# Tuning an antibody against a DUF982 protein

The starting design is an antibody Fv modelled against a DUF982 domain-containing protein from Paracoccus litorisediminis. Every structure and binding outcome here is computed, not measured.

Target: MIEISWGKPLTLVVTESGDTQKISTIEQAKYWLRKRWPVVDDARQRALAAVESAMECMLPVQVARKAFENAAQSAGFRTADLA

Starting design: VH: EVQLVESGGGLVKPGGSLKLSCAASGFSVSSYYISWVRQTPEKRLEWVAMISVNGGRTYYPDSVKGRFTISRDNAKNTLYLQMSSLRSEDTAMYYCARVKYLNAFAYWGQGTLVTVSS VL: DIQMTQSPASQSASLGESVTITCLASQTIDEDLAWYQQKPGKSPQLLIYAADELEDGVPSRFSGSGSGTKFSFKISSLQAEDFVSYYCQQTRNISNTFGGGTKLEIK

Backbone model:
């Protein structure tokens, strides 16, 4: 199964020391939302639903990317790519 | 190293007020979801307040809503729980706890005891 | 409110045995469940989050499973330090709730 790229990677700052993680595919986004997300809030739930819908080809990838960006902001992530 | 140290517990009469503090080190209190969780004499664990990142939405269960207020002071790297209209069922050990992943509390303080008694 | 029903409330077992503790959620919480250990006089310690993800530093004899409404926590090959209390927590929402706890006692 081929992972679905969503264009330019989103870069998240994932530690206090400034370590980063690049998120390049819908499958990577799903993993982070499901297993490594700081909080379960409404924005995270909407992003997970959007990512899953995009994986089923029921939603444009860029809509899922926007939902993921909103969830990252709500969870407190900092990144140059979210501005 | 992440540390959380609670203080401000004590004996208070029903209807009274008390303000708890949680001094944090090893992380910035503005960067994480942080919560107050209490443990009753019957050993039940109950979540009682949470504050989100940065300018902080606050969340409470119905049992304490309107009586408890969570807040933080970023300059002191400290969280607070302002409790008012205290009842005997609020008697508990109060813990400050920080979320790591998915609303699970990976870091806890040692707790501070609140006793509400006539 | 999502209620968590944890069973049993207490359990006796011998060193080297395995035990299983169960939590039932009043509605589906997918995999959003955590397990905690609490030693007497200490604060709770996270063992498992997301139903089956071991927290860093937790021995592999601890495991979790389940999804939806029924969840299990297993300790394989019980050691002396394991005879303490355990709690589940639903983490589906910011408004989280704990099970009633299970005290594990040495036979």
């Amino acid at each position: 199964m081929i992972e679905i790229s969503w264009g330019k990677p989103l870069t998240l700052v994932v530690t206090e020391s400034g370590d980063t993680q690049k998120i390049s595919t819908i499958e990577q986004a799903k993993y982070w939302l499901r297993k490594r997300w700081p909080v379960v809030d409404d924005a995270r739930q909407r992003a997970l639903a959007a990512v899953e819908s995009a994986m089923e080809c029921m939603l444009p990838v860029q809509v899922a990317r926007k939902a993921f960006e909103n969830a990252a902001q709500s969870a407190g992530f900092r990144t140059a790519d979210l501005a | 190293e992440v540390q959380l140290v609670e203080s401000g517990g004590g004996l208070v009469k029903p209807g009274g007020s008390l303000k708890l503090s949680c001094a944090a080190s090893g992380f910035s209190v503005s960067s994480y979801y942080i919560s107050w969780v209490r443990q009753t004499p019957e050993k039940r664990l109950e979540w009682v307040a949470m504050i989100s990142v940065n300018g902080g939405r606050t969340y409470y269960p119905d049992s304490v809503k309107g009586r408890f207020t969570i807040s933080r002071d970023n300059a002191k790297n400290t969280l607070y729980l302002q409790m008012s209209s205290l009842r005997s069922e609020d008697t508990a050990m109060y813990y400050c706890a920080r979320v790591k992943y998915l609303n699970a509390f990976a870091y806890w303080g040692q707790g501070t005891l609140v006793t509400v008694s006539s | 409110d999502i209620q968590m029903t944890q069973s049993p409330a207490s359990q006796s077992a011998s060193l080297g045995e395995s035990v299983t503790i169960t939590c039932l959620a009043s509605q589906t919480i997918d995999e959003d469940l955590a397990w905690y250990q609490q030693k007497p006089g200490k604060s709770p310690q996270l063992l498992i989050y997301a139903a089956d993800e071991l927290e860093d530093g937790v021995p592999s004899r601890f495991s979790g499973s389940g999804s939806g409404t029924k969840f299990s926590f297993k300790i394989s090959s019980l050691q002396a330090e394991d005879f303490v209390s355990y709690y589940c927590q639903q983490t589906r929402n910011i408004s989280n709730t704990f099970g009633g706890g299970t005290k594990l006692e040495i036979k």

Numbering is sequential along each chain, and binder residues are marked heavy or light.

The heavy CDR3 loop lies along a target loop. Heavy Tyr101 rests against target Arg36, heavy Leu102 pairs its backbone with target Trp37 and Pro38, and heavy Asn103 hydrogen-bonds to the backbone of target Val40. Heavy Tyr33 touches target Val39, while acidic light-chain residues form salt bridges with target Arg34 and Lys35.

Each step is compared with the working design, the best so far. Substitutions carry forward only where stated.

## Step 1

Problem: Does heavy p.Tyr33Phe + heavy p.Asn54Arg deserve priority?

Solution: Yes, predicted binding rises, and both are kept. Without its hydroxyl, the heavy 33 ring touches target Ala75 as well as Val39. Heavy Arg54 hydrogen-bonds to the backbone of target Gly76, where the shorter asparagine has no lasting contact. Either could explain the gain.

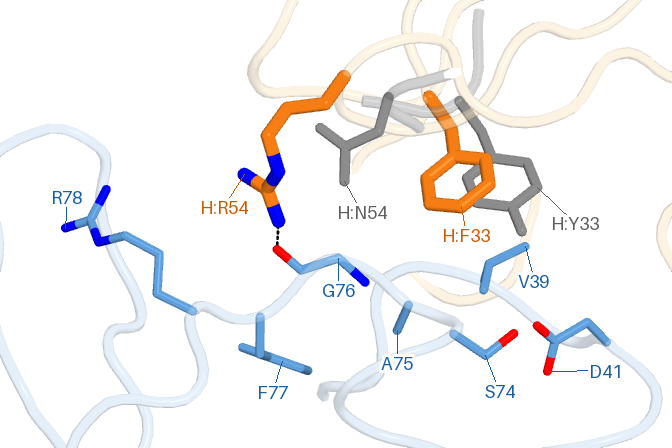
Heavy p.Tyr33Phe + heavy p.Asn54Arg near target Val39, Ala75 and Gly76, with old side chains gray, new ones orange and target residues blue. Dashes in these pictures mark polar contacts in a single prediction; only those that persist from model to model count as bonds in the text.

## Step 2

Problem: Up, down or flat: where does heavy p.Ser31Leu + heavy p.Asn103Val send binding?

Solution: Far down in the prediction, with no reliable pose. Neither new side chain can hydrogen-bond, as heavy Ser31 does with target Glu16 and heavy Asn103 with target Val40, which may explain the loss.

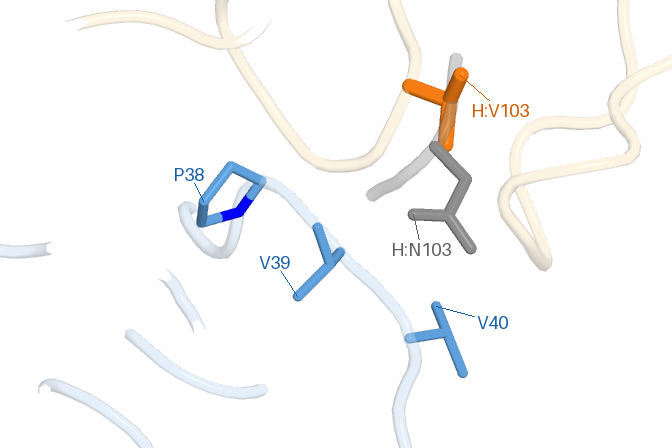
Heavy p.Asn103Val beside target Pro38, Val39 and Val40.

## Step 3

Problem: Does heavy p.Lys100Ile + heavy p.Tyr101Met + heavy p.Asn103Met gain or lose affinity?

Solution: It loses much predicted affinity, and its placement is uncertain. Flexible methionines probably replace neither the ring against target Arg36 nor the amide bonded to target Val40.

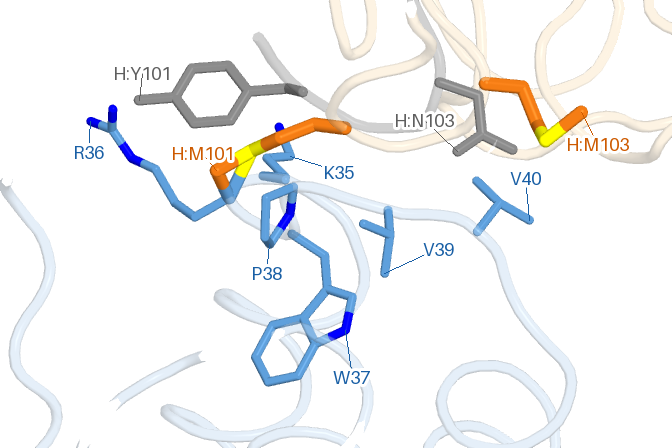
Heavy p.Tyr101Met + heavy p.Asn103Met along target Lys35 to Val40.

## Step 4

Problem: Should heavy p.Tyr32Glu + heavy p.Tyr101Val + light p.Thr91Ile + light p.Asn93Tyr leave binding intact?

Solution: No, modelled binding is far worse, without a trustworthy pose. Heavy Glu32 may repel target Glu16, the tyrosine's hydrogen-bond partner, and heavy Val101 offers target Arg36 less surface.

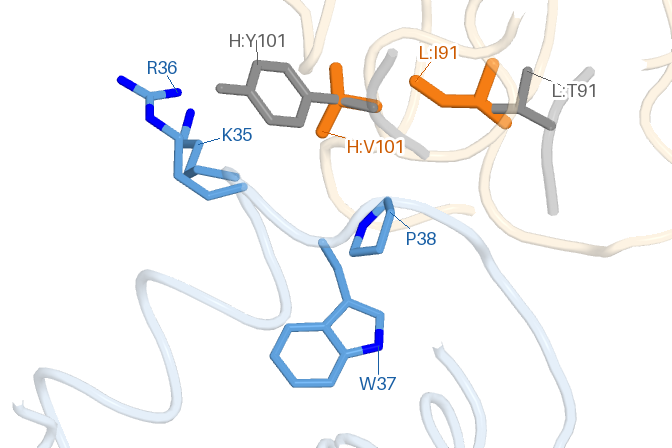
Heavy p.Tyr101Val + light p.Thr91Ile with target Lys35 to Pro38.

## Step 5

Problem: What happens to affinity with heavy p.Ser28Thr + light p.Glu53Asp?

Solution: Predicted affinity holds about steady. The shorter light Asp53 keeps the salt bridge to target Lys35. Heavy Thr28 adds a hydrogen bond to target Glu16 without evident benefit.

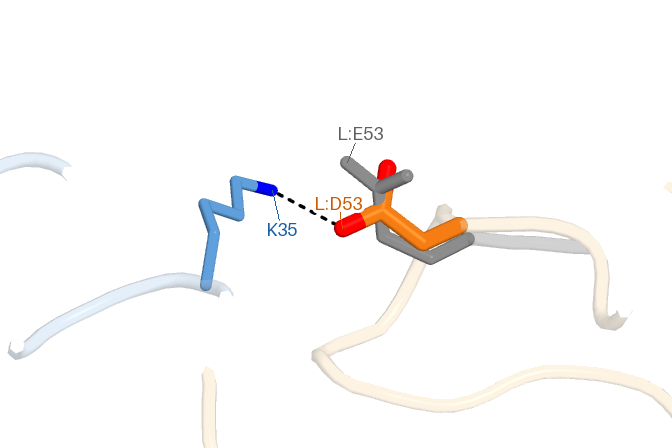
Light p.Glu53Asp beside target Lys35.

## Step 6

Problem: Is heavy p.Phe33Tyr + heavy p.Arg54Tyr + heavy p.Tyr101Phe + light p.Glu53Asp worth prioritizing?

Solution: No, computed binding falls. Heavy Tyr33 loses target Ala75, heavy Tyr54 touches target Gly76 without a hydrogen bond, and light Asp53 here only grazes target Lys35. Heavy Phe101 still meets target Arg36, so the other substitutions seem likelier causes.

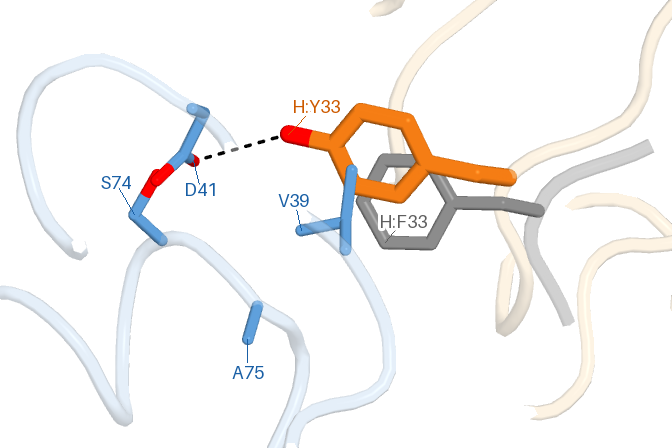
Heavy p.Phe33Tyr near target Val39 and Ala75.

## Step 7

Problem: Is binding up, down or flat with light p.Asp32Leu + light p.Glu53Asp + light p.Asn93Thr?

Solution: Predicted binding is sharply up, and all three are kept. Light Leu32 replaces a scarcely engaged charge with hydrophobic packing against target Val40, plausibly the main gain, though it is not tested alone. Light Asp53 retains the salt bridge, and light Thr93 stays peripheral. Elsewhere, heavy Asn103 gains a backbone bond to target Pro38 and light Arg92 meets target Gln45, while light Ile94 loses a backbone bond to target Val40.

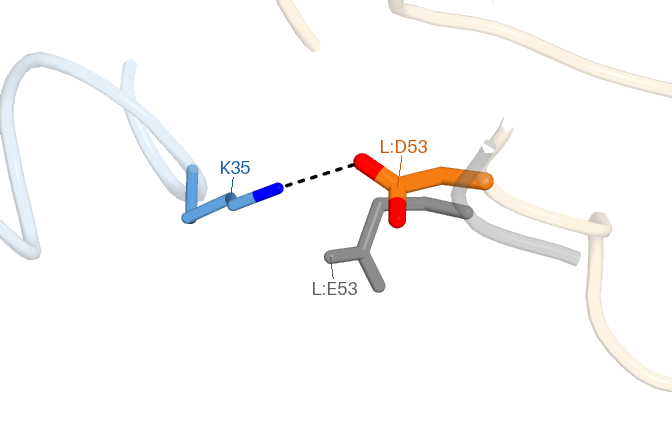
Light p.Glu53Asp beside target Lys35.

## Step 8

Problem: Is affinity gained or lost with heavy p.Val53Ile + light p.Arg92Leu?

Solution: Lost, in the model. Heavy Ile53 touches target Gly76 just as valine does, but light Leu92 hardly reaches target Gln45, suggesting that arginine's length or polarity helps there.

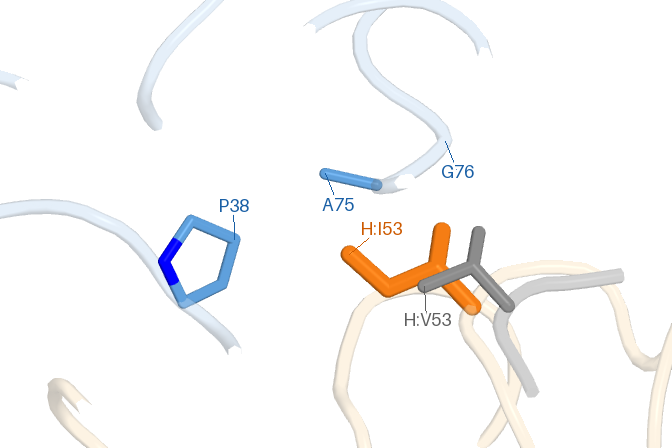
Heavy p.Val53Ile near target Ala75 and Gly76.

## Step 9

Problem: Does heavy p.Ser31Asn + heavy p.Asn103Thr + light p.Asp30Asn + light p.Thr93Asp preserve binding or change it?

Solution: It changes predicted binding greatly for the worse, leaving no dependable pose. Although polar, heavy Thr103 may be too short to reproduce asparagine's bond to target Val40.

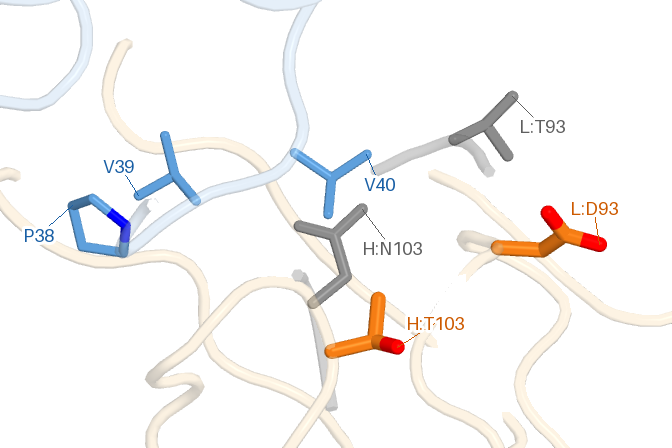
Heavy p.Asn103Thr + light p.Thr93Asp around target Pro38 to Val40.

## Step 10

Problem: How does affinity respond to heavy p.Ser28Thr + light p.Ser95Ala?

Solution: Computed affinity stays about level. Heavy Thr28 again adds a hydrogen bond to target Glu16 to little effect, and neither residue at light 95 holds the target.

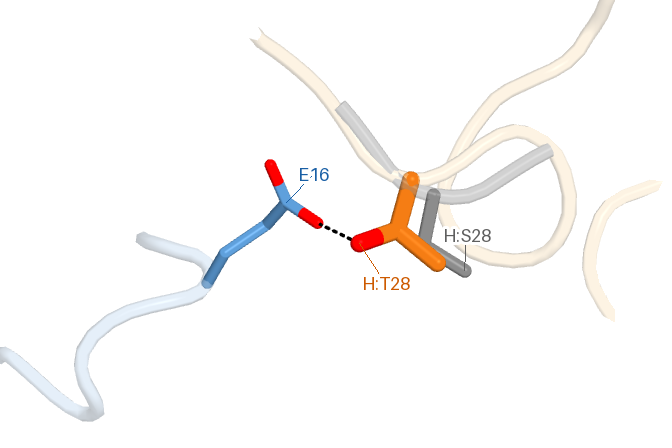
Heavy p.Ser28Thr beside target Glu16.

## Step 11

Problem: Should heavy p.Ser28Tyr + heavy p.Arg54Asn + heavy p.Leu102Ser get priority?

Solution: No, expected binding falls steeply. Heavy Ser102 keeps the backbone pairing but loses leucine's packing against target Arg34, Trp37 and Val40. Hydrogen bonds from heavy 54 and 57 to target Gly76 and Ser74 also vanish. Backbone pairing alone appears insufficient.

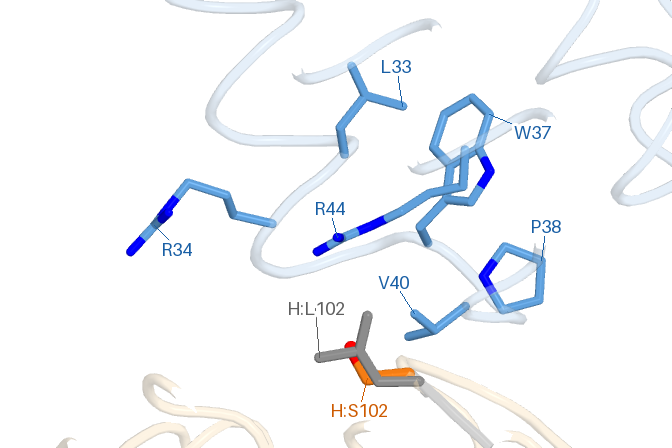
Heavy p.Leu102Ser among target Arg34, Trp37 and Val40.

## Step 12

Problem: Up, down or flat for heavy p.Ser28Thr + heavy p.Val53Ala + light p.Glu55Asp + light p.Ser95Ala?

Solution: Roughly flat, by prediction. Heavy Ala53 gives up most contact with target Gly76, so valine's bulk seems dispensable, though light Ile94 newly touching target Asp41 may compensate. Neither light substitution engages the target.

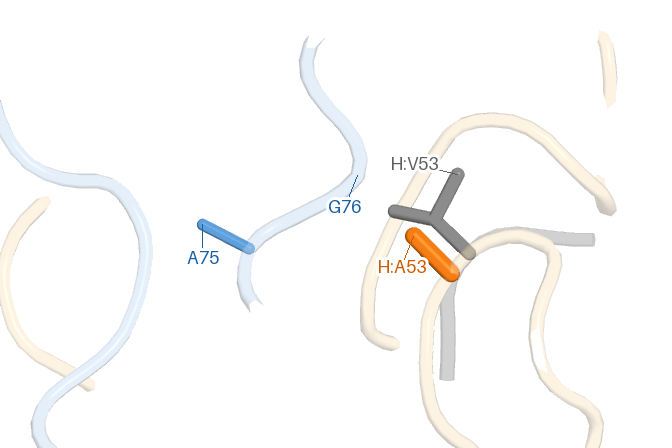
Heavy p.Val53Ala near target Ala75 and Gly76.

## Step 13

Problem: Does heavy p.Ser30Ile + heavy p.Phe33Trp + heavy p.Val53Ala + light p.Asp53Glu lose or gain affinity?

Solution: It gains predicted affinity and becomes the working design. Heavy Trp33 preserves packing against target Val39 and Ala75, and its ring NH donates a hydrogen bond to the latter's backbone, which phenylalanine cannot do. That is a plausible but unisolated cause. Heavy Ile30 makes no stable contact, heavy Ala53 only skims the target, and light Glu53 keeps the salt bridge.

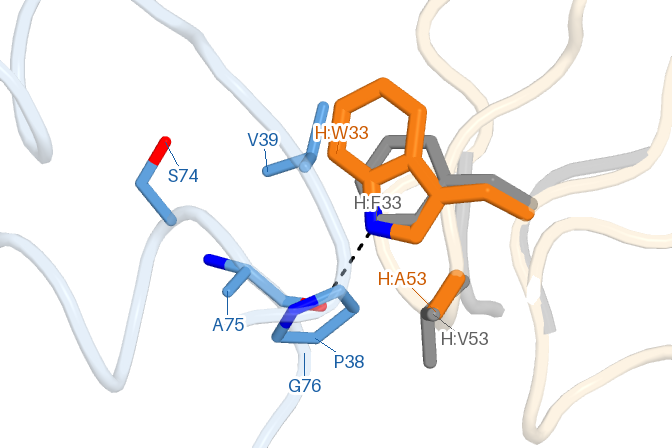
Heavy p.Phe33Trp + heavy p.Val53Ala near target Val39, Ala75 and Gly76.

## Step 14

Problem: Should binding stay intact with heavy p.Leu102Lys + heavy p.Asn103Asp?

Solution: No, it is predicted to be far worse, and no convincing pose emerges. Lysine would bring positive charge to a greasy patch beside target Arg34, while aspartate's side chain cannot donate a hydrogen bond to target Val40.

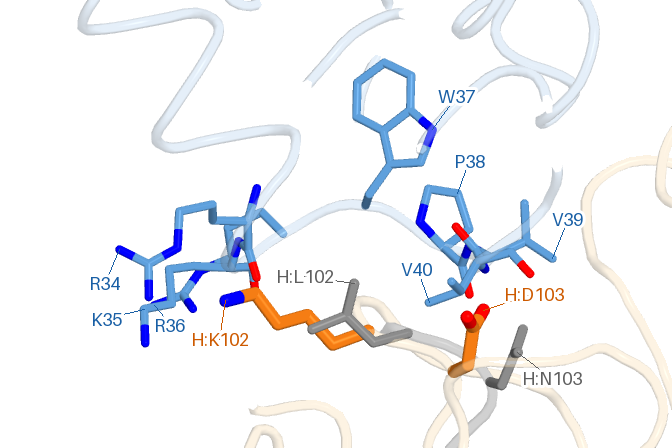
Heavy p.Leu102Lys + heavy p.Asn103Asp, overlaid on the earlier pose, along target Arg34 to Val40.

## Step 15

Problem: What does heavy p.Tyr101Val + heavy p.Leu102Trp do to affinity?

Solution: Modelled affinity falls sharply, and the pose is unresolved. Valine removes the ring lying against target Arg36, and tryptophan may overfill leucine's space by target Trp37 and Val40.

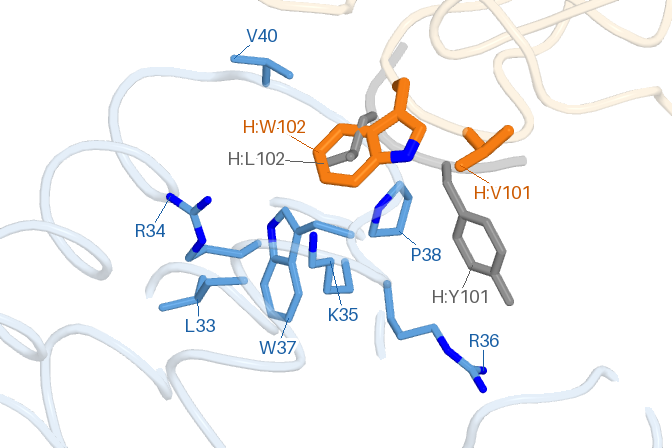
Heavy p.Tyr101Val + heavy p.Leu102Trp near target Arg36, Trp37 and Val40.

## Step 16

Problem: Does heavy p.Ala53Val + heavy p.Tyr101Ala + light p.Asp30Thr + light p.Tyr49His merit priority?

Solution: No, predicted binding drops greatly. Target Arg36 loses both the heavy Tyr101 ring and the light Tyr49 hydrogen bond, probably the main cost. Renewed packing of heavy Val53 against target Gly76 does not make up the difference.

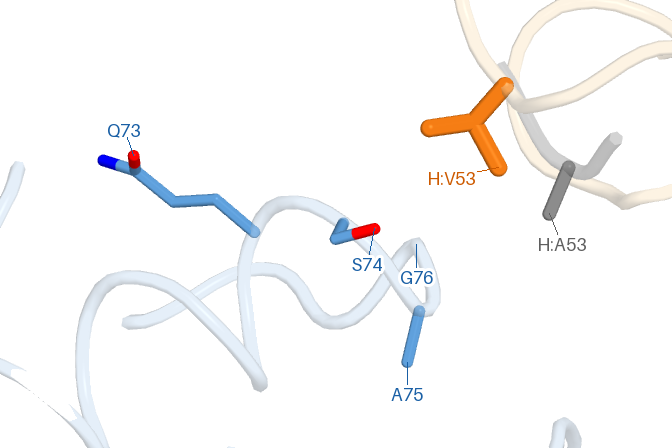
Heavy p.Ala53Val near target Ser74 and Gly76.

## Step 17

Problem: Does binding go up, down or stay flat with heavy p.Phe27Arg + heavy p.Tyr32Pro + heavy p.Trp33Arg + heavy p.Leu102Pro?

Solution: Far down, as computed, with no credible placement. Heavy Pro102 lacks the backbone NH for pairing with the target loop, and heavy Arg33 likely forfeits the ring's fit against target Val39 and Ala75.

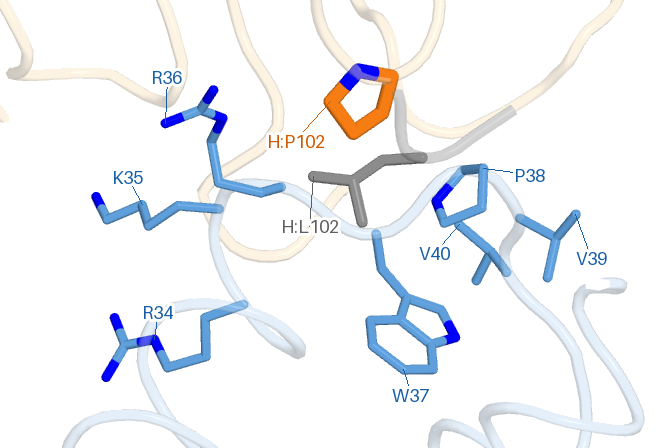
Heavy p.Leu102Pro beside target Trp37 and Pro38.

## Step 18

Problem: Is heavy p.Arg54Met + heavy p.Arg57Gln a gain or a loss for affinity?

Solution: A predicted loss. Methionine removes a like charge near target Arg78, but the arginines' hydrogen bonds to the backbone of target Gly76 and Ser74 disappear, apparently outweighing that relief.

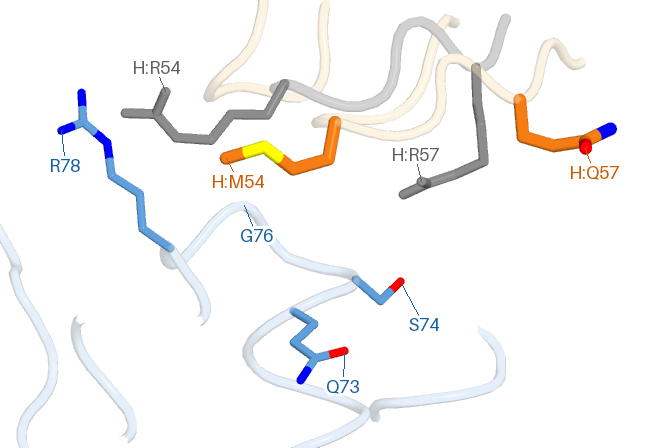
Heavy p.Arg54Met + heavy p.Arg57Gln near target Ser74, Gly76 and Arg78.

## What this target wants

The best design comes from step 13 and builds on steps 1 and 7. Its interface is confidently modelled, and its predicted binding is far better than at the start.

Final design: VH: EVQLVESGGGLVKPGGSLKLSCAASGFSVISYWISWVRQTPEKRLEWVAMISARGGRTYYPDSVKGRFTISRDNAKNTLYLQMSSLRSEDTAMYYCARVKYLNAFAYWGQGTLVTVSS VL: DIQMTQSPASQSASLGESVTITCLASQTIDELLAWYQQKPGKSPQLLIYAADELEDGVPSRFSGSGSGTKFSFKISSLQAEDFVSYYCQQTRTISNTFGGGTKLEIK

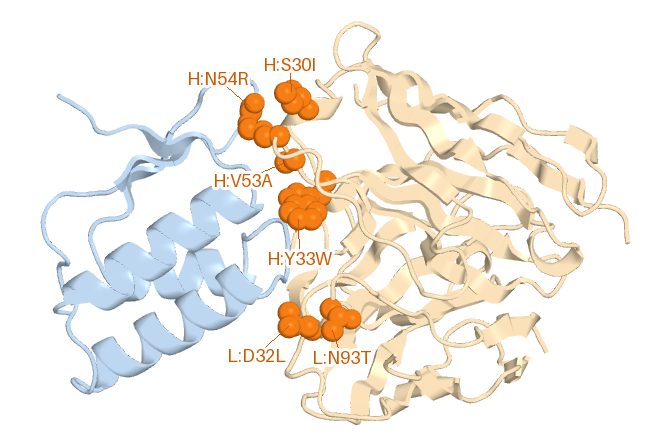
The final complex, with the target pale blue, the binder pale orange and side chains that differ from the start as orange spheres.

At the centre, the predictions favor an aromatic ring at heavy 101 with light Tyr49 for target Arg36, leucine at heavy 102 for packing, and asparagine at heavy 103 for the backbone of target Val40.

Around this core, they favor hydrophobic leucine at light 32, tryptophan at heavy 33, and long hydrogen-bond donors at heavy 54 and 57. Acids at light 31 and 53 complement target Arg34 and Lys35, and light Arg92 suits target Gln45. Heavy 28 and 53 and light 55 and 95 tolerate some modest changes.

The predictions argue against resizing or charging heavy Leu102, putting proline there, replacing heavy Asn103, or removing the heavy 101 ring. Because the substitutions come in groups, each positional preference remains an inference.